The binder covered a largely helical patch of the Campylobacteraceae tRNA threonylcarbamoyladenosine biosynthesis protein TsaE, where exposed hydrophobic side chains lay within a mostly acidic rim. All statements about binding came from computed assessments of modelled structures, with nothing measured.

Target sequence: MSKSCDILALSELKTLVDKLPKDGIVILRGDLSSGKTTLVKAIVKSHGISDIVTSPTFSIMHKYGEIYHYDIYNSGFDGLIKNGLFENLFEDGLHLVEWGDEKLEEMLKKYELPYYVVEIENLGDKRKYSVSNFNI

Starting minibinder, 78 residues: MISEEELRKLRIYRQMDELFKLLLGEDNPLVKEFAKAKTEKEKAKMINKIVKEMRKRRIDKGSPEYQAFRRLLRRLVQ

Here is the predicted structure of the unmutated complex.
């Protein structure tokens, strides 16, 4: 596991996006309104995708080209399992999981699926982004 | 003595073995290693390796065999 930290204004998000993987699994954590979905929008834009991005809080998952966007706030890991979406994480592409929990991490480690965790803390004018890489 | 949960998983692994043979061939080293794996941890590791191999070989994700594998994986992780 490696970890890095950046404190960035919204206008500086490209710096973070350029450091994130183009394929694989990225868990996004932070309080409500911390900027998880805003980061997803920046990532989707960086792939040349112009779709309107909203968090799939009720549908759990939405796909934009090669990007899969998940939100498990309401149902946690159990919701991924019940909807057949955990096995979807084995597919190629970029998987962005808002609110990914400890149960999800345990299963990713069990199957040796590498993943990143981005933790977002709102500092007012800027946000602190802590990126941990769990390369098994 | 094997629990009901362990028996359920063993049946799923046996079905996966047959699908992996169909998708990659019975002589494929990863398929053979999956068959020899004894623990749940070893099986999980081999499942990931086999999925990566199927991606590398561009196995048709719409095929009945791949979809059957997806259904078995869903059952396994429940």

The target's Ile81, Phe86, Phe90 and Tyr111 formed the hydrophobic centre, bordered by Glu87, Glu91, Asp92, Glu112 and Lys110. The binder met them with helices 3 and 4. Each variant was built on the best design so far, called the reference, and its substitutions were kept only if it outperformed that design. All substitutions were in the binder.

## Variant 1: Ala44Leu and Arg74Glu

Ala44 in helix 3 rested against the target's Lys110 and Tyr111, and Arg74 in helix 4 against its Gly84 and Glu87. Together, the substitutions were predicted to impair binding severely. No reliable pose emerged. Crowding by leucine or repulsion between the new glutamate and Glu87 could have been responsible.

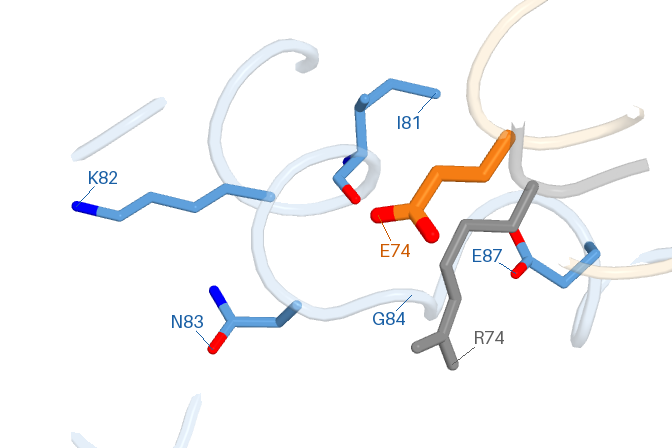
Arg74Glu, with the old side chain gray, the new one orange, and target residues including Gly84 and Glu87 blue. Throughout, dashed lines are the polar contacts of just the one model drawn; only those that persist from model to model count as bonds in the text.

## Variant 2: Leu23Met

Leu23 in helix 1 had no consistent contact with the target. Predicted affinity was essentially unchanged, and leucine stayed. Methionine made no steady contact either, which probably explained the tolerance.

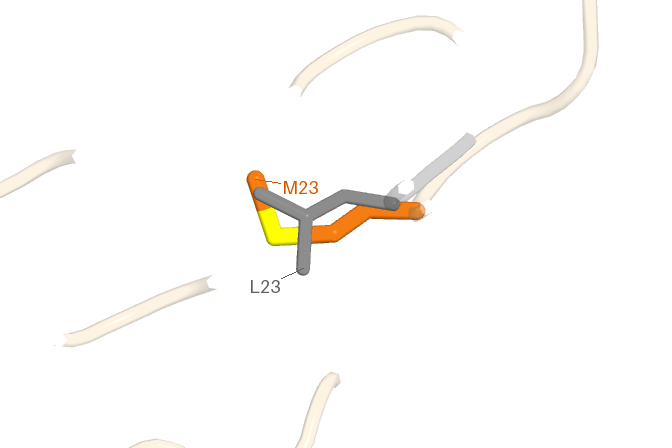
Leu23Met, with no target residue near enough to draw.

## Variant 3: Lys45Tyr

Lys45 in helix 3 lay against the target's Glu112. Tyrosine here was predicted to be harmful. It still touched Glu112, but a rigid, neutral ring may have suited that acidic neighbour less than a flexible amine did.

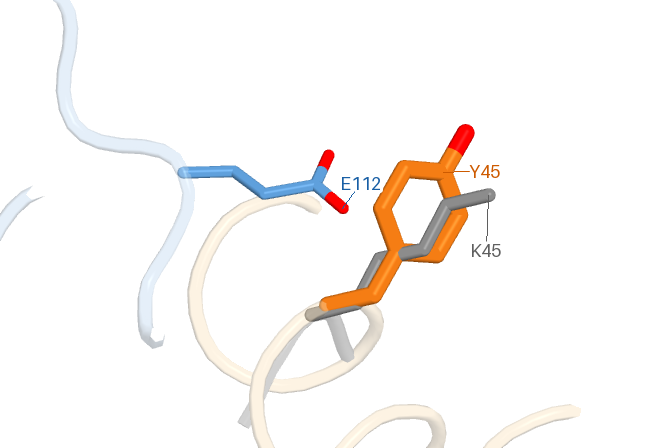
Lys45Tyr beside the target's Glu112.

## Variant 4: Asn48Asp

Asn48 in helix 3 hydrogen-bonded to the target backbone at Tyr111 and Glu112 and leaned on Tyr111. With aspartate, predicted affinity decreased sharply, and the binder could not be placed with confidence. Aspartate has a similar shape but lacks the amide's donor group, and its charge was probably unwelcome near Glu112.

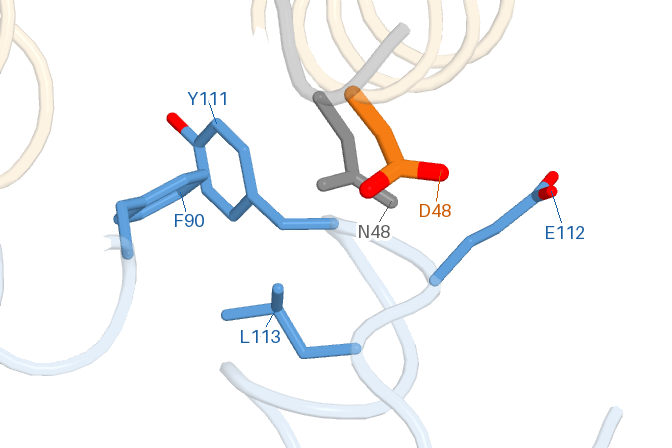
Asn48Asp among the target's Phe90, Tyr111, Glu112 and Leu113.

## Variant 5: Leu73Tyr

Leu73 in helix 4 nestled against the target's Glu87 and Phe90. The substitution was predicted to be very harmful. There was no trustworthy pose to inspect, but a larger ring with a polar tip may not have fitted the space.

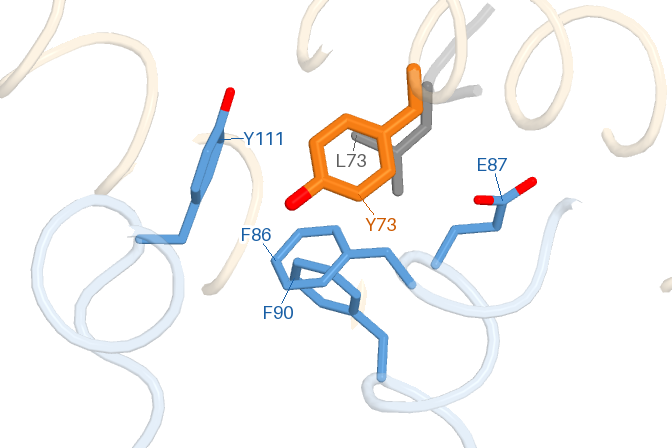
Leu73Tyr with the target's Phe86, Glu87, Phe90 and Tyr111.

## Variant 6: Ala44Tyr

Ala44 presented only a methyl group to the target's Lys110 and Tyr111. Tyrosine was predicted to impair binding. The ring also reached the target's Glu112, but among other rearrangements the binder's Glu40 lost its salt bridge to Lys110. The added bulk apparently disturbed its neighbours.

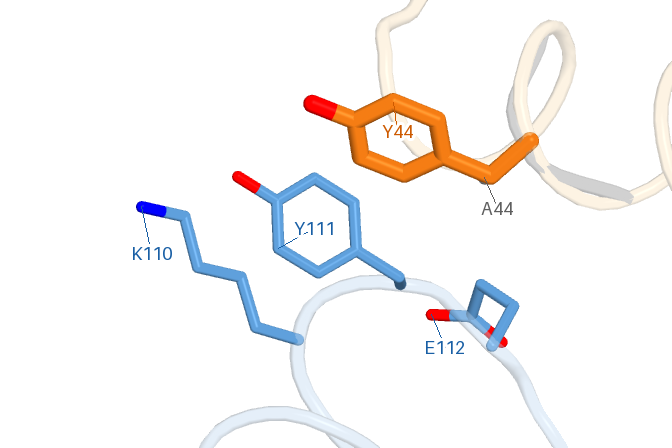
Ala44Tyr near the target's Lys110, Tyr111 and Glu112, with the old binder overlaid on the new pose.

## Variant 7: Ser3Asn and Val77Ile

Ser3, in the N-terminal loop, had no lasting target contact, whereas Val77 in helix 4 touched the target's Ile81, Phe86, Met107 and Tyr111. Predicted affinity decreased. Asn3 stayed off the interface, and Ile77 retained only Ile81 and Phe86. A poorer fit at position 77 seemed the likelier cause, although neither substitution was tested alone.

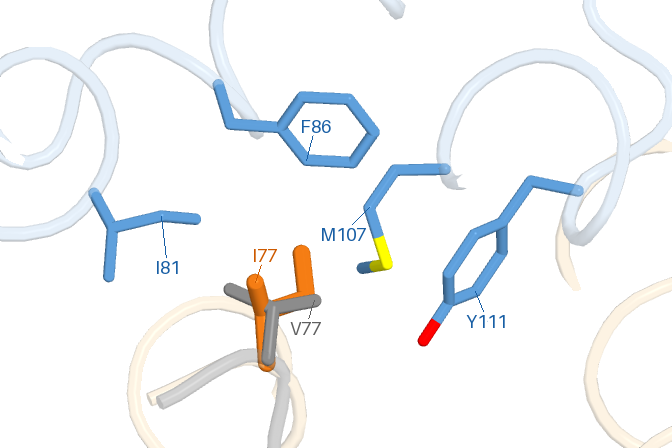
Val77Ile with the target's Ile81, Phe86, Met107 and Tyr111.

## Variant 8: Arg70Val

Arg70 in helix 4 lay along the target's Glu87 and formed a salt bridge with its Glu91. Valine brought a large decrease in predicted affinity and left the binding mode uncertain. A short, uncharged side chain cannot form that bridge, which was probably the main cost.

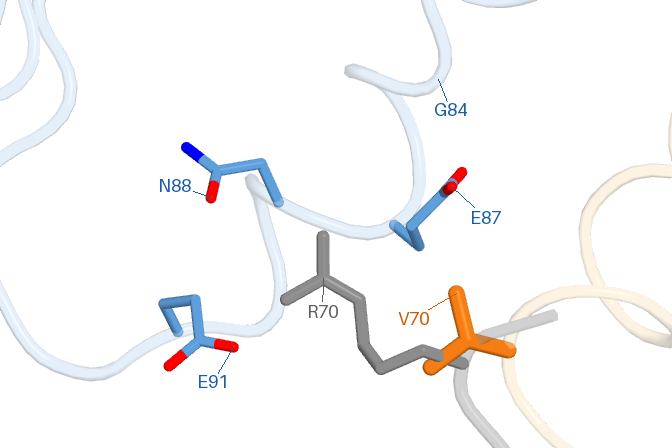
Arg70Val with the target's Gly84, Glu87, Asn88 and Glu91.

## Variant 9: Lys45Glu

This substitution reversed the charge of the lysine touching the target's Glu112. It was predicted to impair binding. Glu45 remained against Glu112, and repulsion between them presumably outweighed a new hydrogen bond from the binder's Arg74 to the target backbone at Lys82.

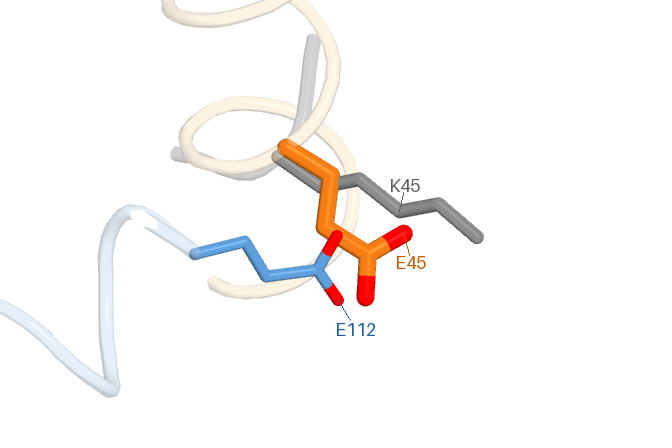
Lys45Glu next to the target's Glu112.

## Variant 10: Lys45Phe and Arg55Val

Lys45 contacted the target's Glu112, while Arg55, further along helix 3, made a salt bridge with its Asp23 and touched its Asp92. The pair was predicted to be strongly harmful. No dependable complex was modelled. Removing two positive charges from acidic surroundings was a plausible cause, but their shares could not be separated.

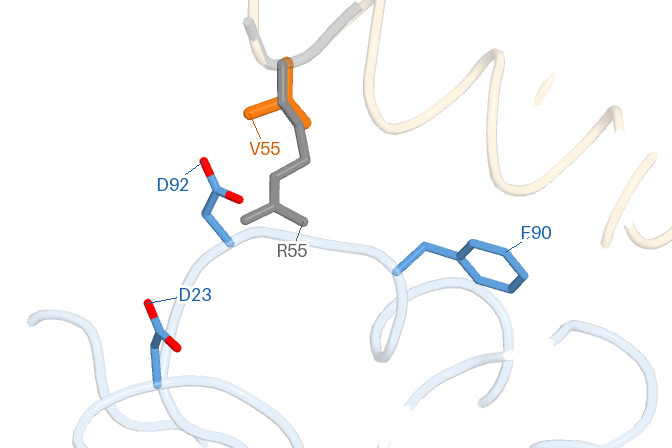
Arg55Val with the target's Asp23, Phe90 and Asp92.

## Variant 11: Glu53Asp and Arg70Lys

Glu53 in helix 3 had no regular target partner, while Arg70 engaged the target's Glu87 and Glu91. This combination was predicted to improve binding greatly and became the reference.

Asp53 stayed off the interface, and Lys70 kept the Glu91 bridge without lying against Glu87. The binder's Ile47 and Asn48 gained contact with the target's Phe90, and its Leu76 with Tyr111. Meanwhile, the binder's Val51 left Phe90, its Asn48 lost the hydrogen bond to Tyr111, and its Glu40 kept only the salt bridge to Lys110. Lysine may have let the helices settle better onto the hydrophobic centre, though a contribution from Asp53 could not be excluded.

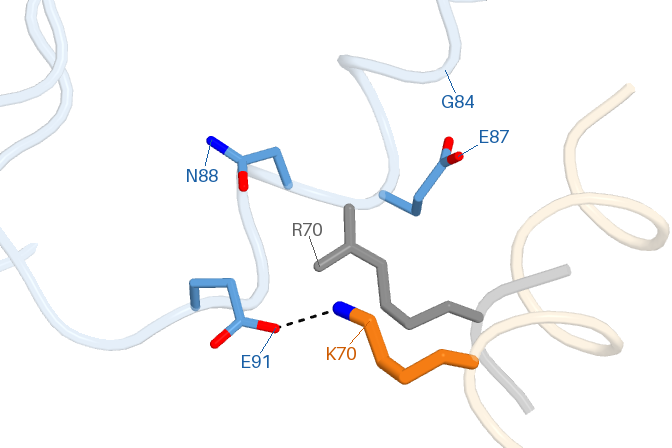
Arg70Lys with the target's Gly84, Glu87, Asn88 and Glu91.

## Variant 12: Arg11Pro and Asn48Arg

Arg11 in helix 1 made no stable target contact. Asn48 now touched the target's Phe90 and Leu113 and hydrogen-bonded to its Glu112 backbone. Predicted affinity decreased steeply. Arg48 lay against the target's Leu113 and Pro114 without that bond, and the binder's Glu40 and Ala44 lost hold of Lys110. Arginine was probably too long, and Pro11, though off the interface, may have disrupted its helix.

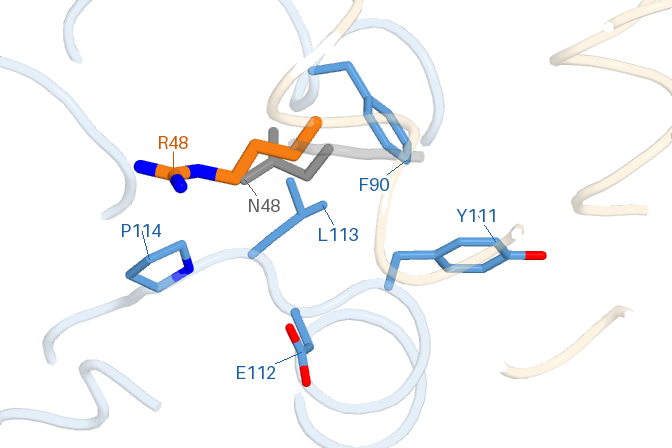
Asn48Arg with target residues including Phe90, Glu112, Leu113 and Pro114.

## Variant 13: Ile47Val

Ile47 in helix 3 sat against the target's Phe90 and Tyr111. Shortening it was predicted to be harmless but no real help, so isoleucine stayed. Valine reached both rings, suggesting that the extra carbon mattered little.

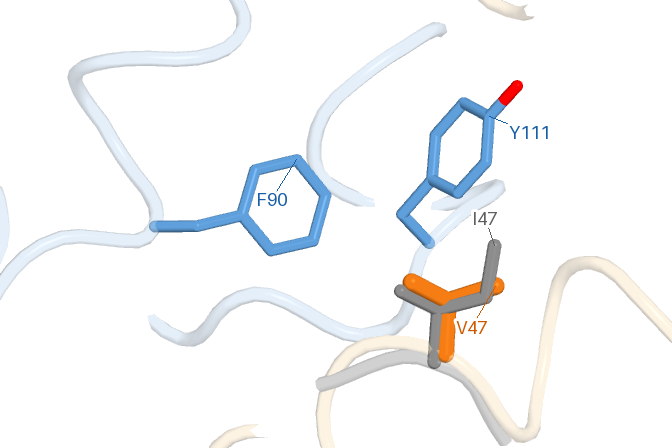
Ile47Val beside the target's Phe90 and Tyr111.

## Variant 14: Lys9Trp and Ala44Tyr

Lys9 in helix 1 lay near the like charge of the target's Lys110, and Ala44 touched both that lysine and Tyr111. The two substitutions were predicted to be harmful together. Trp9 found no steady partner, Tyr44 kept alanine's neighbours, and the binder's Glu40 again lost its bridge to Lys110. The resemblance to variant 6 pointed to tyrosine's bulk, leaving the effect of Trp9 unknown.

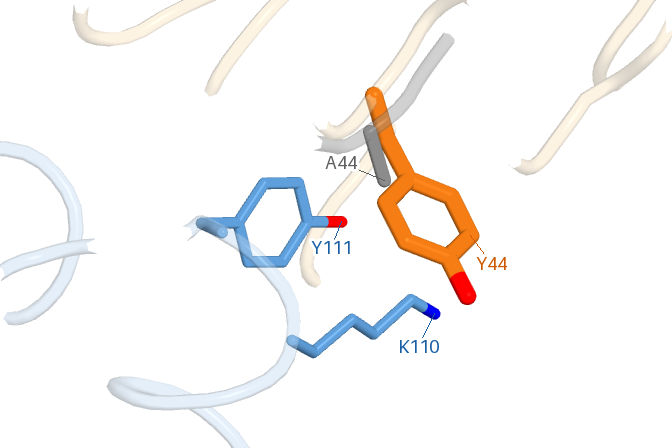
Ala44Tyr beside the target's Lys110 and Tyr111.

## Variant 15: Arg74His

In the reference, Arg74 touched the target's Gly84 and Glu87 and formed a salt bridge with the latter. Predicted affinity increased with histidine, and this variant became the reference. His74 rested on Glu87 and hydrogen-bonded to it. A compact polar ring may have suited the spot better than a long, mobile cation.

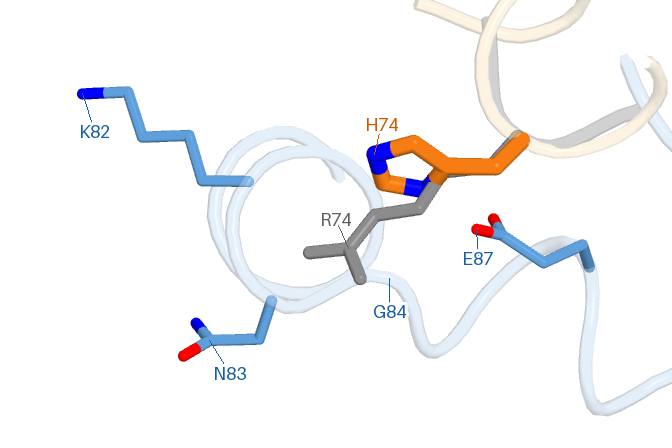
Arg74His with the target's Lys82, Asn83, Gly84 and Glu87.

## Variant 16: Lys45Arg

Lys45 still lay against the target's Glu112. Arginine was predicted to impair binding. It preserved both the charge and the partner, so the contacts did not explain the result.

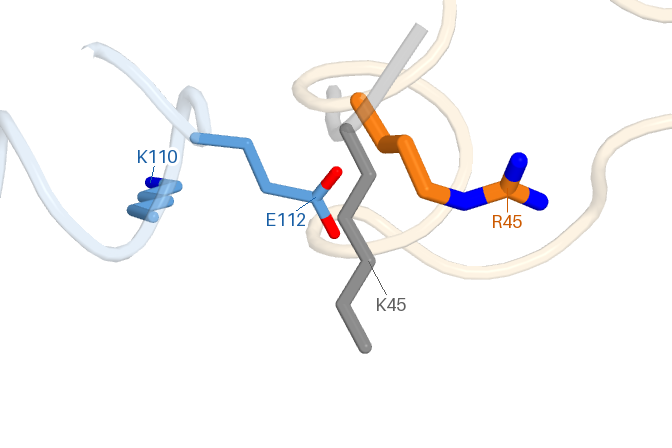
Lys45Arg near the target's Lys110 and Glu112.

## Variant 17: Arg55His and Val77Phe

Arg55 hydrogen-bonded to the target's Phe90 backbone and paired with its Asp92, while Val77 touched its Ile81, Phe86 and Tyr111. A large decrease in predicted affinity followed. His55 bonded to the target's Glu91 instead, and the new phenylalanine additionally reached Met107 and the target's own Phe77. The pose shifted, separating the binder's Ile47 from Phe90 and breaking its Lys70 bridge to Glu91. Either substitution could have driven that movement.

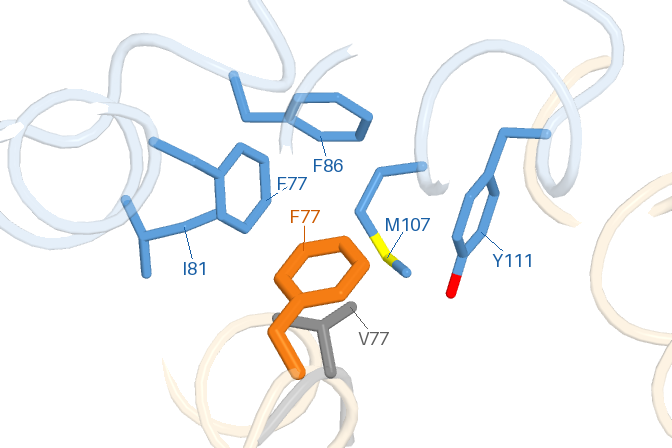
Val77Phe with the target's Phe77, Ile81, Phe86, Met107 and Tyr111, with the old binder overlaid on the new pose.

## The final design and what the target wanted

The best design was variant 15, carrying Glu53Asp, Arg70Lys and Arg74His, with predicted binding far better than at the start.

Final sequence: MISEEELRKLRIYRQMDELFKLLLGEDNPLVKEFAKAKTEKEKAKMINKIVKDMRKRRIDKGSPEYQAFKRLLHRLVQ

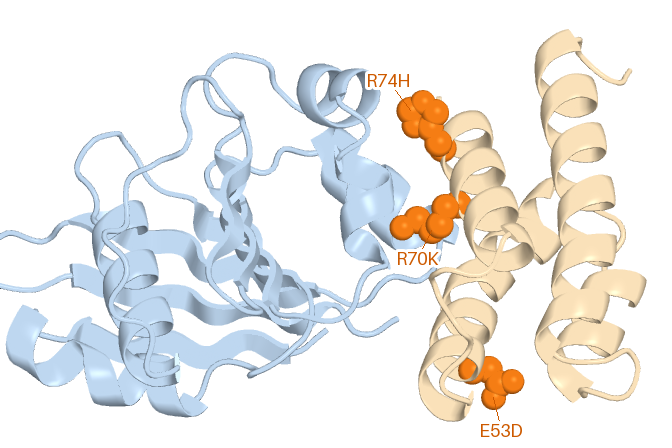
The whole final complex, with the target pale blue, the binder pale orange and side chains that differ from the start as orange spheres.

The predictions favored modest aliphatic side chains over the target's hydrophobic centre: isoleucine or valine at binder position 47, leucine at 73 and valine at 77, supported by the untested Leu76. They also favored a small alanine at 44 and asparagine at 48, whose neutral amide bonded to the target backbone.

Around the rim, the preferred binder placed Lys70 against the target's Glu91, His74 against Glu87, Arg55 against Asp92, Lys45 against Glu112 and Glu40 against Lys110. Charge alone was not enough, since lysine outperformed arginine at 45 and histidine outperformed it at 74. The predictions argued against acids at 45 or 48, tyrosine at 44, 45 or 73, and valine at 70. Less certainly, because the evidence came from paired substitutions, they also disfavored an acid at 74, replacing Arg55 and enlarging Val77.